Minibinder variants against competence protein ComFB

The target is competence protein ComFB from Cyanophyceae.

Target sequence: MSKTITNLTLPVVTEVVETVLELYPDHPYQQAFASPDLRDKLIAHILSRIPNQYTAIDNDDDDSMPSQLSSSTYGSELKLQIESIVYDGIQHVFTANAEWISHHVPESVTAGTDPSHWFG

Starting binder sequence: GLEAEERALIAMIAALRPQIAAAKRQVEEWKAKVRAHLAEHGVITPEGAGDGRRLFQHMARHEILMLMYTLAQARLAKVRRMIREERAAQ

This is the structural model for those sequences.
């Protein structure tokens, strides 16, 4: 792939969301956001608060360390900017859907998972 | 020349290794702090927001160090190829 125009924001948002959700307790947060509907609401919330960015990507740039480093630095700075928005988004979507979550996320009785518990 | 560049790249890669390891340890330390905060509170409070920012700062540093390492390795491989080609032409 030589050059494409792409939205840099969505892949970065997706990566930050996955990183941040991993830090939350599995019950109820990770289980709630395993729902495609809640995940879509979260991503939409985040995207509405940051500008989408499009750029041409050069896939055949050779050994241009300063150029590649500048592009990576920009992505890392964007992640820092997004990070607080992701925490706020999780709280917002969770709170707005708390009643639904309480009815649809299985109650956990232990910190670990037990296969017999799942089938029993 | 090429041999001097090879030596410089070897030195740079060696210097990057401990920096990458230190950055990785910081990422894991701050992940643990944020996990503990969320386990206790269930949300990011203002106190936890500072911990989260520090986690992402260390992640950014680690990512940049890893990129520098990868680019240096690629350049070193290219320099070594050029040295072999130069010697074969003699």
């Amino acid at each position: 792939m030589s050059k494409t125009i792409t939205n840099l924001t969505l892949p970065v948002v997706t990566e930050v969301v996955e990183t941040v959700l991993e830090l939350y307790p599995d019950h109820p947060y990770q289980q709630a956001f395993a729902s495609p509907d809640l995940r879509d609401k979260l991503i939409a919330h985040i995207l509405s608060r940051i500008p989408n960015q499009y750029t041409a990507i050069d896939n055949d740039d050779d050994d241009s360390m300063p150029s590649q480093l500048s592009s990576s630095t920009y992505g890392s700075e964007l992640k820092l900017q997004i990070e607080s928005i992701v925490y706020d988004g999780i709280q917002h979507v969770f709170t707005a859907n708390a009643e639904w979550i309480s009815h649809h996320v299985p109650e956990s009785v232990t910190a670990g998972t037990d296969p017999s518990h799942w089938f029993g | 020349g090429l041999e001097a560049e090879e030596r410089a790249l070897i030195a740079m890669i060696a210097a990057l290794r401990p920096q990458i390891a230190a950055a990785k340890r910081q990422v894991e330390e701050w992940k643990a702090k944020v996990r503990a905060h969320l386990a206790e509170h269930g949300v990011i409070t203002p106190e936890g927001a500072g911990d989260g920012r520090r986690l992402f700062q260390h992640m950014a540093r680690h990512e940049i160090l890893m990129l520098m390492y990868t680019l240096a390795q690629a350049r070193l491989a290219k320099v070594r190829r050029m040295i072999r080609e130069e010697r074969a032409a003699q």

The structures and binding effects described here may be plausible, but all are computed and none is measured.

Variant 1. Following R35M, the target is predicted to be bound about as well as by the starting design, which remains the working design. Arg35, on the binder's first helix, rests against target Leu23, and methionine does the same, although binder Val43 loses touch with target Gln91. The contact with Leu23 seems to use the hydrocarbon part of the side chain and to need no positive charge.

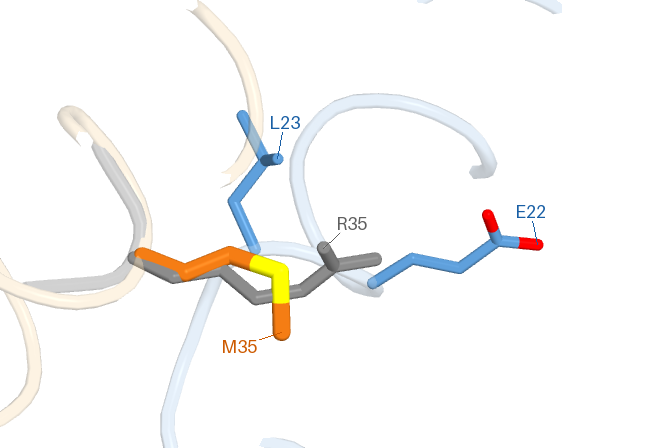
R35M beside target Glu22 and Leu23, with the old side chain in gray, the new one in orange and target residues in blue. Here and below, any dashes link polar atoms that lie close in one sampled model; only those that persist from model to model count as bonds in the text.

Variant 2. The binder with K31M/R75Y is predicted to underperform the working design by a wide margin. Binder Lys31 lies against target Leu23, while Arg75, on the binder's second helix, has no lasting contact with the target. The variant cannot be placed reliably on the target, so its contacts offer no explanation and neither mutation can be singled out.

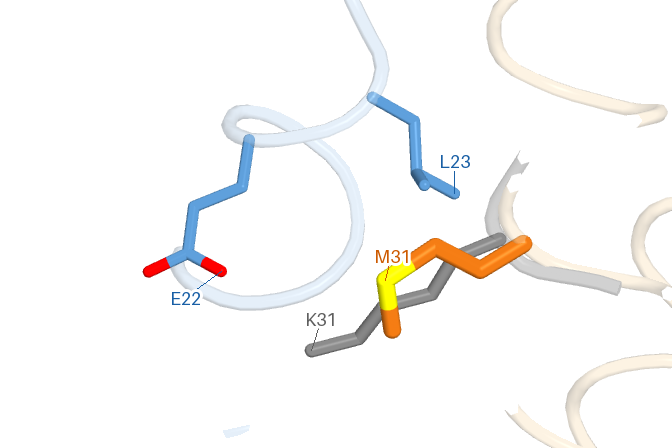
K31M beside target Glu22 and Leu23.

Variant 3. What L38D produces is much weaker predicted binding, with no dependable model of the complex. Binder Leu38 sits against target Leu23 and Tyr24. Aspartate is shorter and charged, so it probably gives up that hydrophobic packing and puts a carboxylate where it would be poorly solvated.

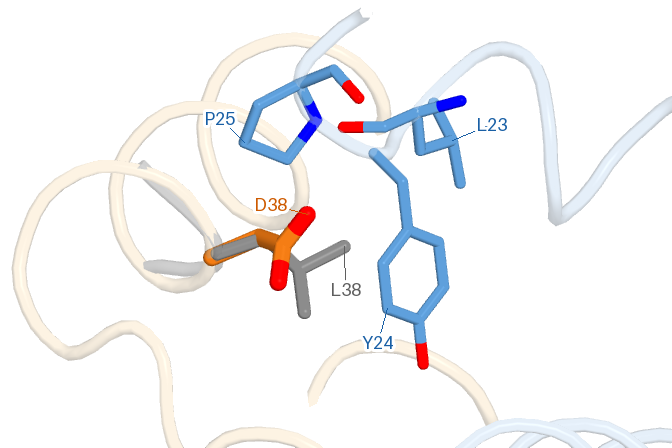
L38D overlaid on the working design's pose, with target Leu23, Tyr24 and Pro25.

Variant 4. If K31R/E63V/K78R is engineered into the binder, the target is expected to find it a far looser partner. Binder Glu63, on the second helix, hydrogen-bonds to target Ser76 and forms a salt bridge with target Lys79, though it also lies near the like charge of target Glu15. Valine can make neither bond, which may be why no clear binding mode emerges. The other two mutations keep their charge, and binder Lys78 has no steady target contact, but their share in the loss is unknown.

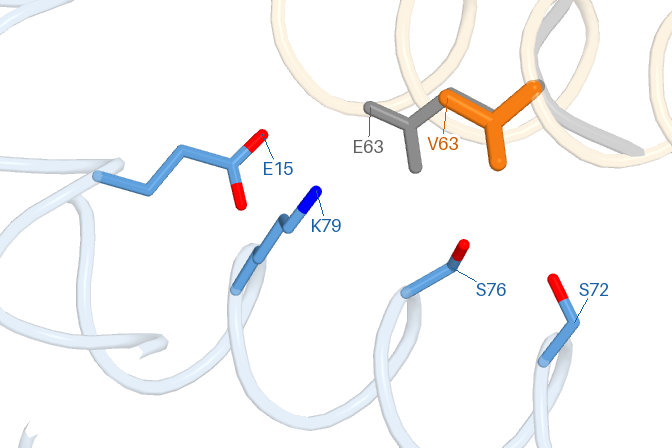
E63V overlaid on the working design's pose, with target Glu15, Ser72, Ser76 and Lys79.

Variant 5. In the I44Y variant, the modelled interaction with the target is weakened. Ile44, in the loop between the binder's helices, leans on target Tyr87, and with tyrosine there the binder's placement becomes uncertain. A rigid ring with a polar tip may fit this spot less well than an aliphatic side chain.

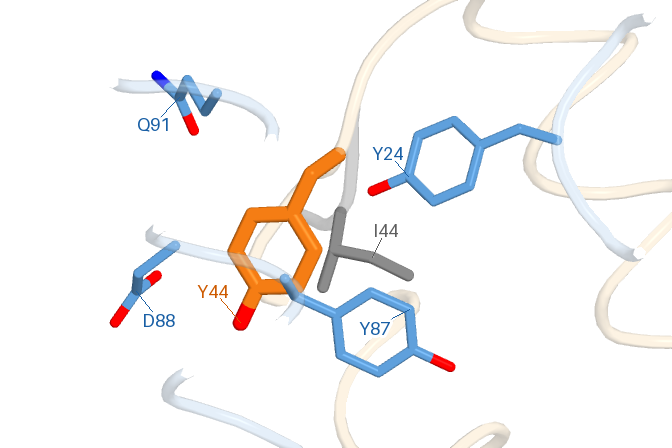
I44Y among target Tyr24, Tyr87, Asp88 and Gln91.

Variant 6. After V34L, the binder is expected to bind as before, and the mutation is not kept. Valine and leucine both reach target Leu23 from the binder's first helix, while the contact between binder Val43 and target Gln91 drops out. Position 34 appears to have room for an extra carbon without profiting from it.

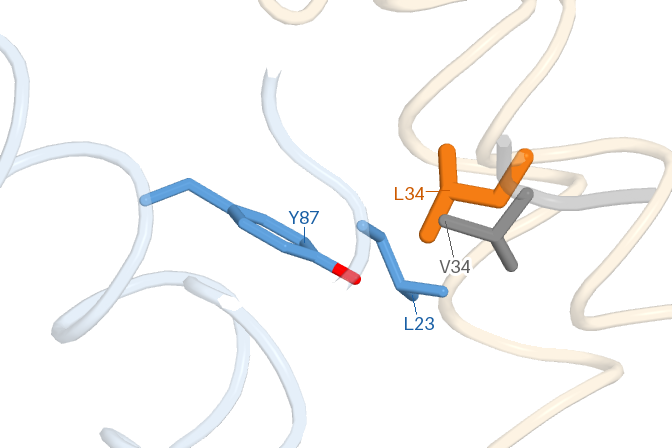
V34L with target Leu23 and Tyr87.

Variant 7. Following R35H/L38V, the target is predicted to be bound far worse than by the working design, and no convincing complex is found. Both original binder residues touch target Leu23, and Leu38 also covers target Tyr24. Valine has less reach than leucine and suits a helix less well, while histidine lacks arginine's long flexible stem. Either change could loosen this patch.

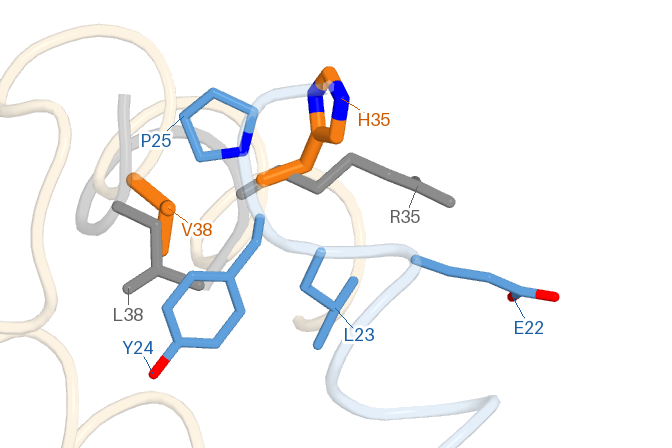
R35H/L38V with target Glu22, Leu23, Tyr24 and Pro25.

Variant 8. The binder with R35E/R53Q falls far short of the working design in predicted binding and has no well-defined position on the target. Glutamate reverses the charge at binder position 35, next to target Leu23, and may be repelled by the neighbouring target Glu22. Binder Arg53 hydrogen-bonds to target Glu83 through its backbone, which glutamine could in principle also do. Repulsion is thus a reasonable suspect, but the two effects are not separated.

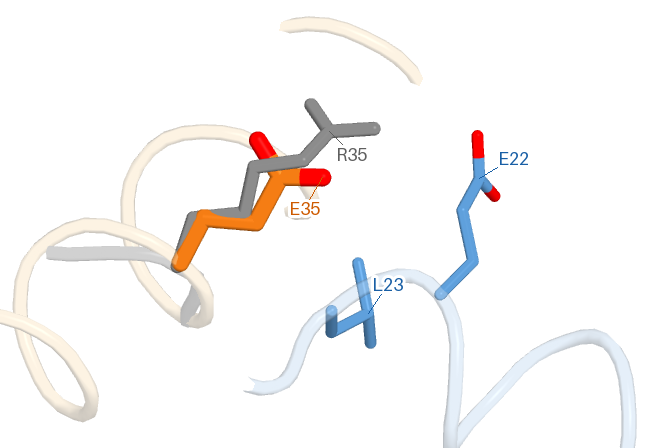
R35E overlaid on the working design's pose, with target Glu22 and Leu23.

Variant 9. What L38F/F56N/M68I produces is far weaker computed binding, without a trustworthy pose. Phe56, on the binder's second helix, nestles among target Val16, Thr19, Val20, Lys79, Leu80 and Glu83, and a small polar asparagine would probably leave that space unfilled. The bulkier ring at binder position 38 may add to the harm, as may the replacement of binder Met68, although it only grazes target Met65.

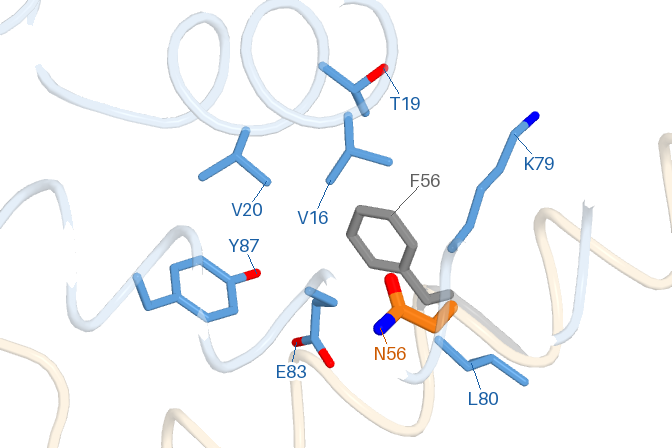
F56N overlaid on the working design's pose, with target Val16, Thr19, Val20, Lys79, Leu80 and Glu83.

Variant 10. If L71W is built into the binder, the target is predicted to find it a tighter partner, and this becomes the working design. Leu71, on the binder's second helix, touches target Met65 and Gln68. Tryptophan gives up Gln68 but stays on Met65 and adds a hydrogen bond to the backbone of target Asp63. Binder Met12 and Met68 now settle against target Met65 too, binder Glu63 is no longer close to target Glu15, and binder Val43 leaves target Gln91. The gain plausibly comes from the indole, which offers both a broad nonpolar face and a hydrogen-bond donor.

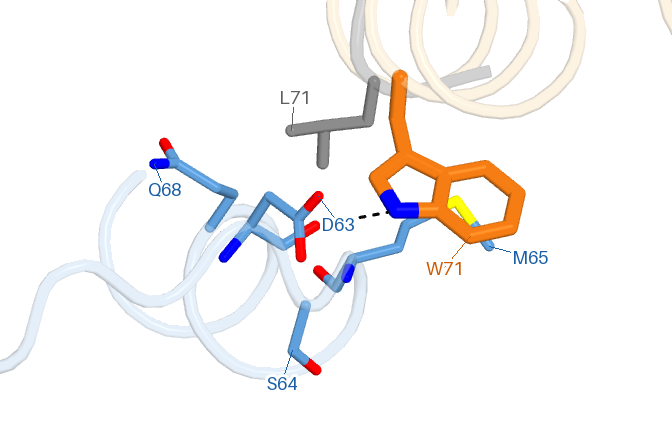
L71W with target Asp63, Ser64, Met65 and Gln68.

Variant 11. In the R35K variant, the predicted interaction is preserved, and the working design stays as it is. Binder Arg35 now forms a salt bridge with target Glu22 as well as touching target Leu23. Lysine keeps only the Leu23 contact, which suggests, as methionine does in variant 1, that charge pairing adds little here.

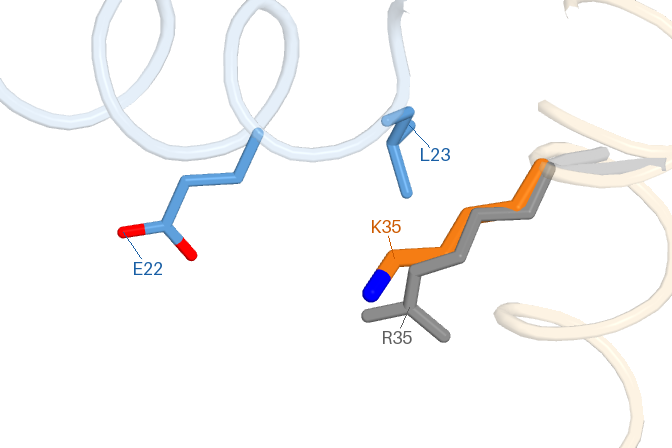
R35K beside target Glu22 and Leu23.

Variant 12. After A49L/L67V, the binder is expected to bind tighter, and both mutations enter the working design. Ala49, early in the binder's second helix, has no consistent target contact, whereas leucine reaches target Ser84 and Tyr87. Further along, binder Val67 holds the same contacts as leucine, with target Gln68 and Leu69. Either the added packing or a better fit of the smaller valine could account for the gain.

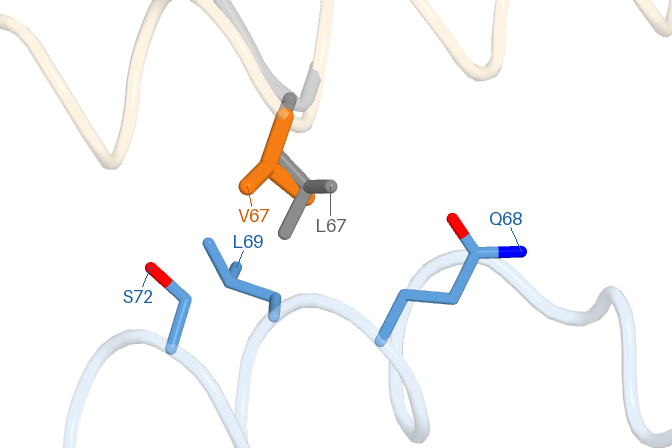
L67V with target Gln68, Leu69 and Ser72.

Variant 13. Following A74R, the target is predicted to be bound about as well as by the working design, so alanine stays. Binder Ala74 makes no regular contact, and arginine extends from the second helix to form a salt bridge with target Asp63. The cost of desolvating the charges and ordering a long side chain may cancel the attraction.

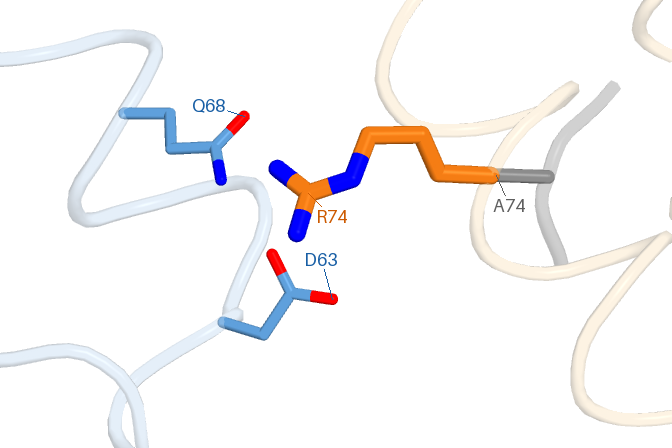
A74R with target Asp63 and Gln68.

Variant 14. The binder with R53V/F56V/A60L is computed to underperform the working design severely, and its placement is unresolved. Valine at binder position 56 is probably too small to span the gap from target Val16 and Val20 to Lys79 and Glu83. Two new beta-branched residues could also unsettle the helix where the backbone of binder Arg53 bonds to target Glu83. Binder Ala60 only brushes target Ser76, but leucine might crowd it.

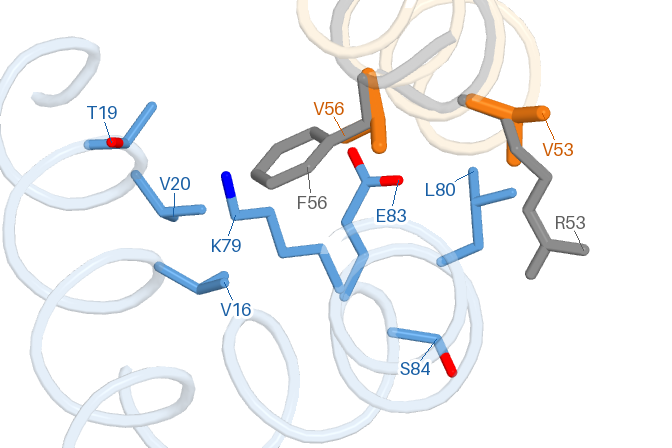
R53V/F56V with target Val16, Thr19, Val20, Lys79, Leu80, Glu83 and Ser84.

Variant 15. What R35K/I44M/L49A produces is tighter predicted binding, and the variant becomes the working design. Binder Lys35 keeps target Leu23 without the salt bridge to target Glu22, and binder Met44 takes over isoleucine's contact with target Tyr87. The restored binder Ala49 loses target Ser84 but still meets Tyr87, while binder Phe56 loses target Leu80. Since R35K alone is neutral in variant 11, the gain may lie around Tyr87, where a flexible methionine and a small alanine could fit together better. Leucine at position 49 is evidently dispensable in this setting.

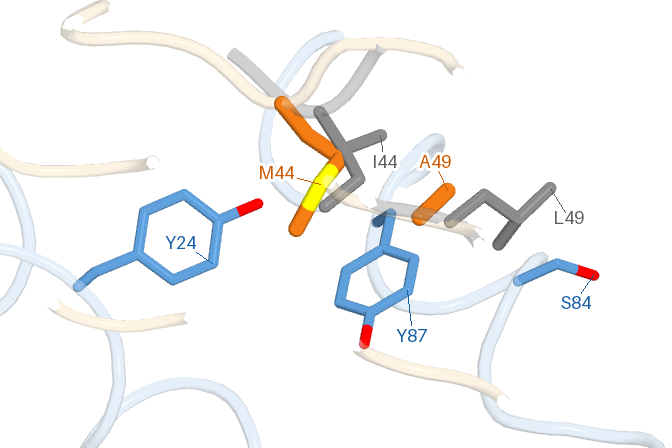
I44M/L49A with target Tyr24, Ser84 and Tyr87.

Variant 16. If K35H/G52M/E63Y is introduced, the target is expected to find the binder a looser partner. Binder His35 trades packing against target Leu23 for a hydrogen bond to its backbone. Binder Gly52 only skims target Glu83 and Tyr87, whereas methionine presses against target Val20, Leu23 and Tyr87. However, binder Tyr63 merely rests on target Ser72, where glutamate bonds to target Ser72, Ser76 and Lys79. Binder Arg53 also loses target Leu80 and Glu83, and binder Val67 shifts from target Leu69 to Ser72. The lost polar bonds seem to outweigh the new packing.

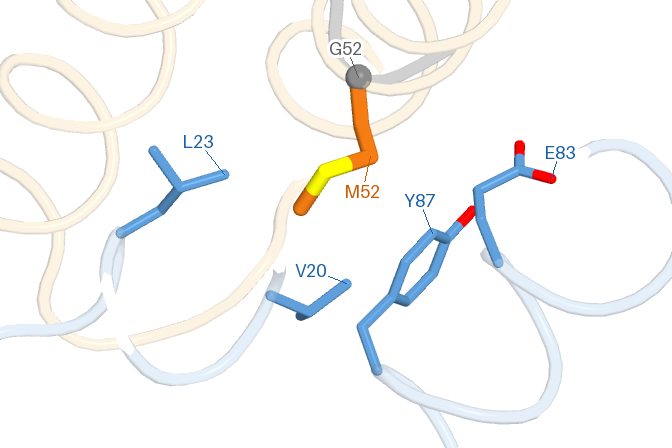
G52M among target Val20, Leu23, Glu83 and Tyr87.

Variant 17. In the F56L/E63S variant, the modelled interaction is greatly weakened, and no reliable complex results. Leucine keeps binder position 56 hydrophobic but offers less surface than the ring to target Val16, Thr19 and Val20. Serine at binder position 63 is short and uncharged, so it cannot form the salt bridge with target Lys79. Both losses may contribute.

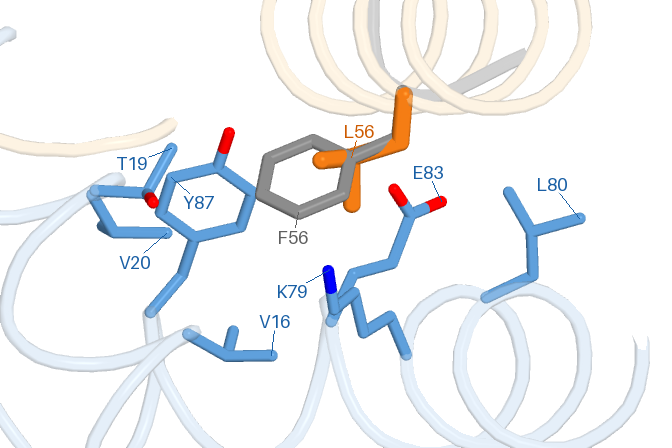
F56L with target Val16, Thr19, Val20, Lys79, Leu80 and Glu83.

Variant 18. After L38V/F56T/E63N, the binder is predicted to bind far more loosely, with no settled position on the target. Each mutation shortens a binder side chain at the interface: Leu38 over target Leu23 and Tyr24, Phe56 between the target's helices, and Glu63 opposite target Lys79. Reduced packing and the missing charge are likely causes, though their shares cannot be told apart.

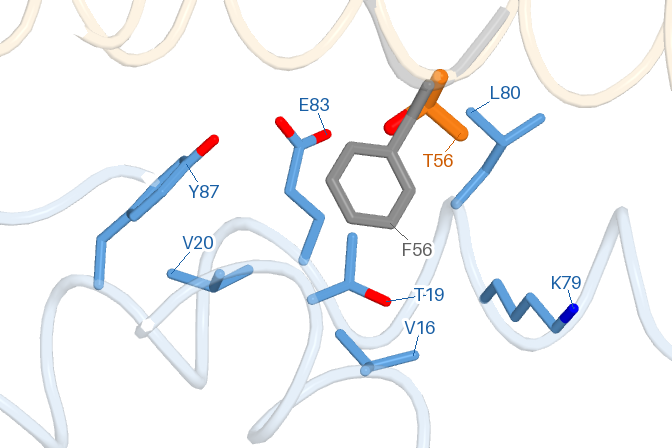
F56T overlaid on the working design's pose, with target Val16, Thr19, Val20, Lys79, Leu80 and Glu83.

The best design overall is variant 15, which differs from the start by R35K/I44M/L67V/L71W and is predicted to bind far better, with a confidently modelled interface.

Final binder sequence: GLEAEERALIAMIAALRPQIAAAKRQVEEWKAKVKAHLAEHGVMTPEGAGDGRRLFQHMARHEILMVMYTWAQARLAKVRRMIREERAAQ

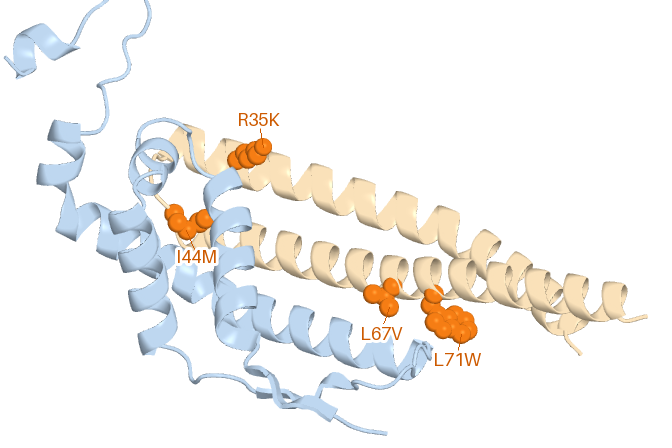
The final complex, with the target in pale blue, the binder in pale orange and the side chains that differ from the start as orange spheres.

Against this target, the predictions favor a broad hydrophobic face with well-placed polar bonds. On the binder's second helix, they favor phenylalanine at 56, set among target Val16, Thr19, Val20, Lys79 and Glu83, and glutamate at 63, bonded to target Ser72, Ser76 and Lys79. Every variant that replaces either fares worse, though always with other mutations present. Tryptophan at binder position 71 has the most direct support, bonding to the backbone of target Asp63 and joining binder Met12 and Met68 around target Met65.

On the binder's first helix, the predictions favor leucine at 38 over target Leu23 and Tyr24, while position 34 accepts valine or leucine and position 35 accepts arginine, lysine or methionine. Binder Met44 and Ala49 against target Tyr87, and binder Val67 against target Gln68 and Leu69, are favored as parts of combinations. The changes to avoid are aspartate at binder position 38, tyrosine at 44 and, less certainly, an acid at 35, smaller side chains at 38 or 56, and loss of the carboxylate at 63. Salt bridges to target Glu22 or Asp63 bring no clear predicted gain.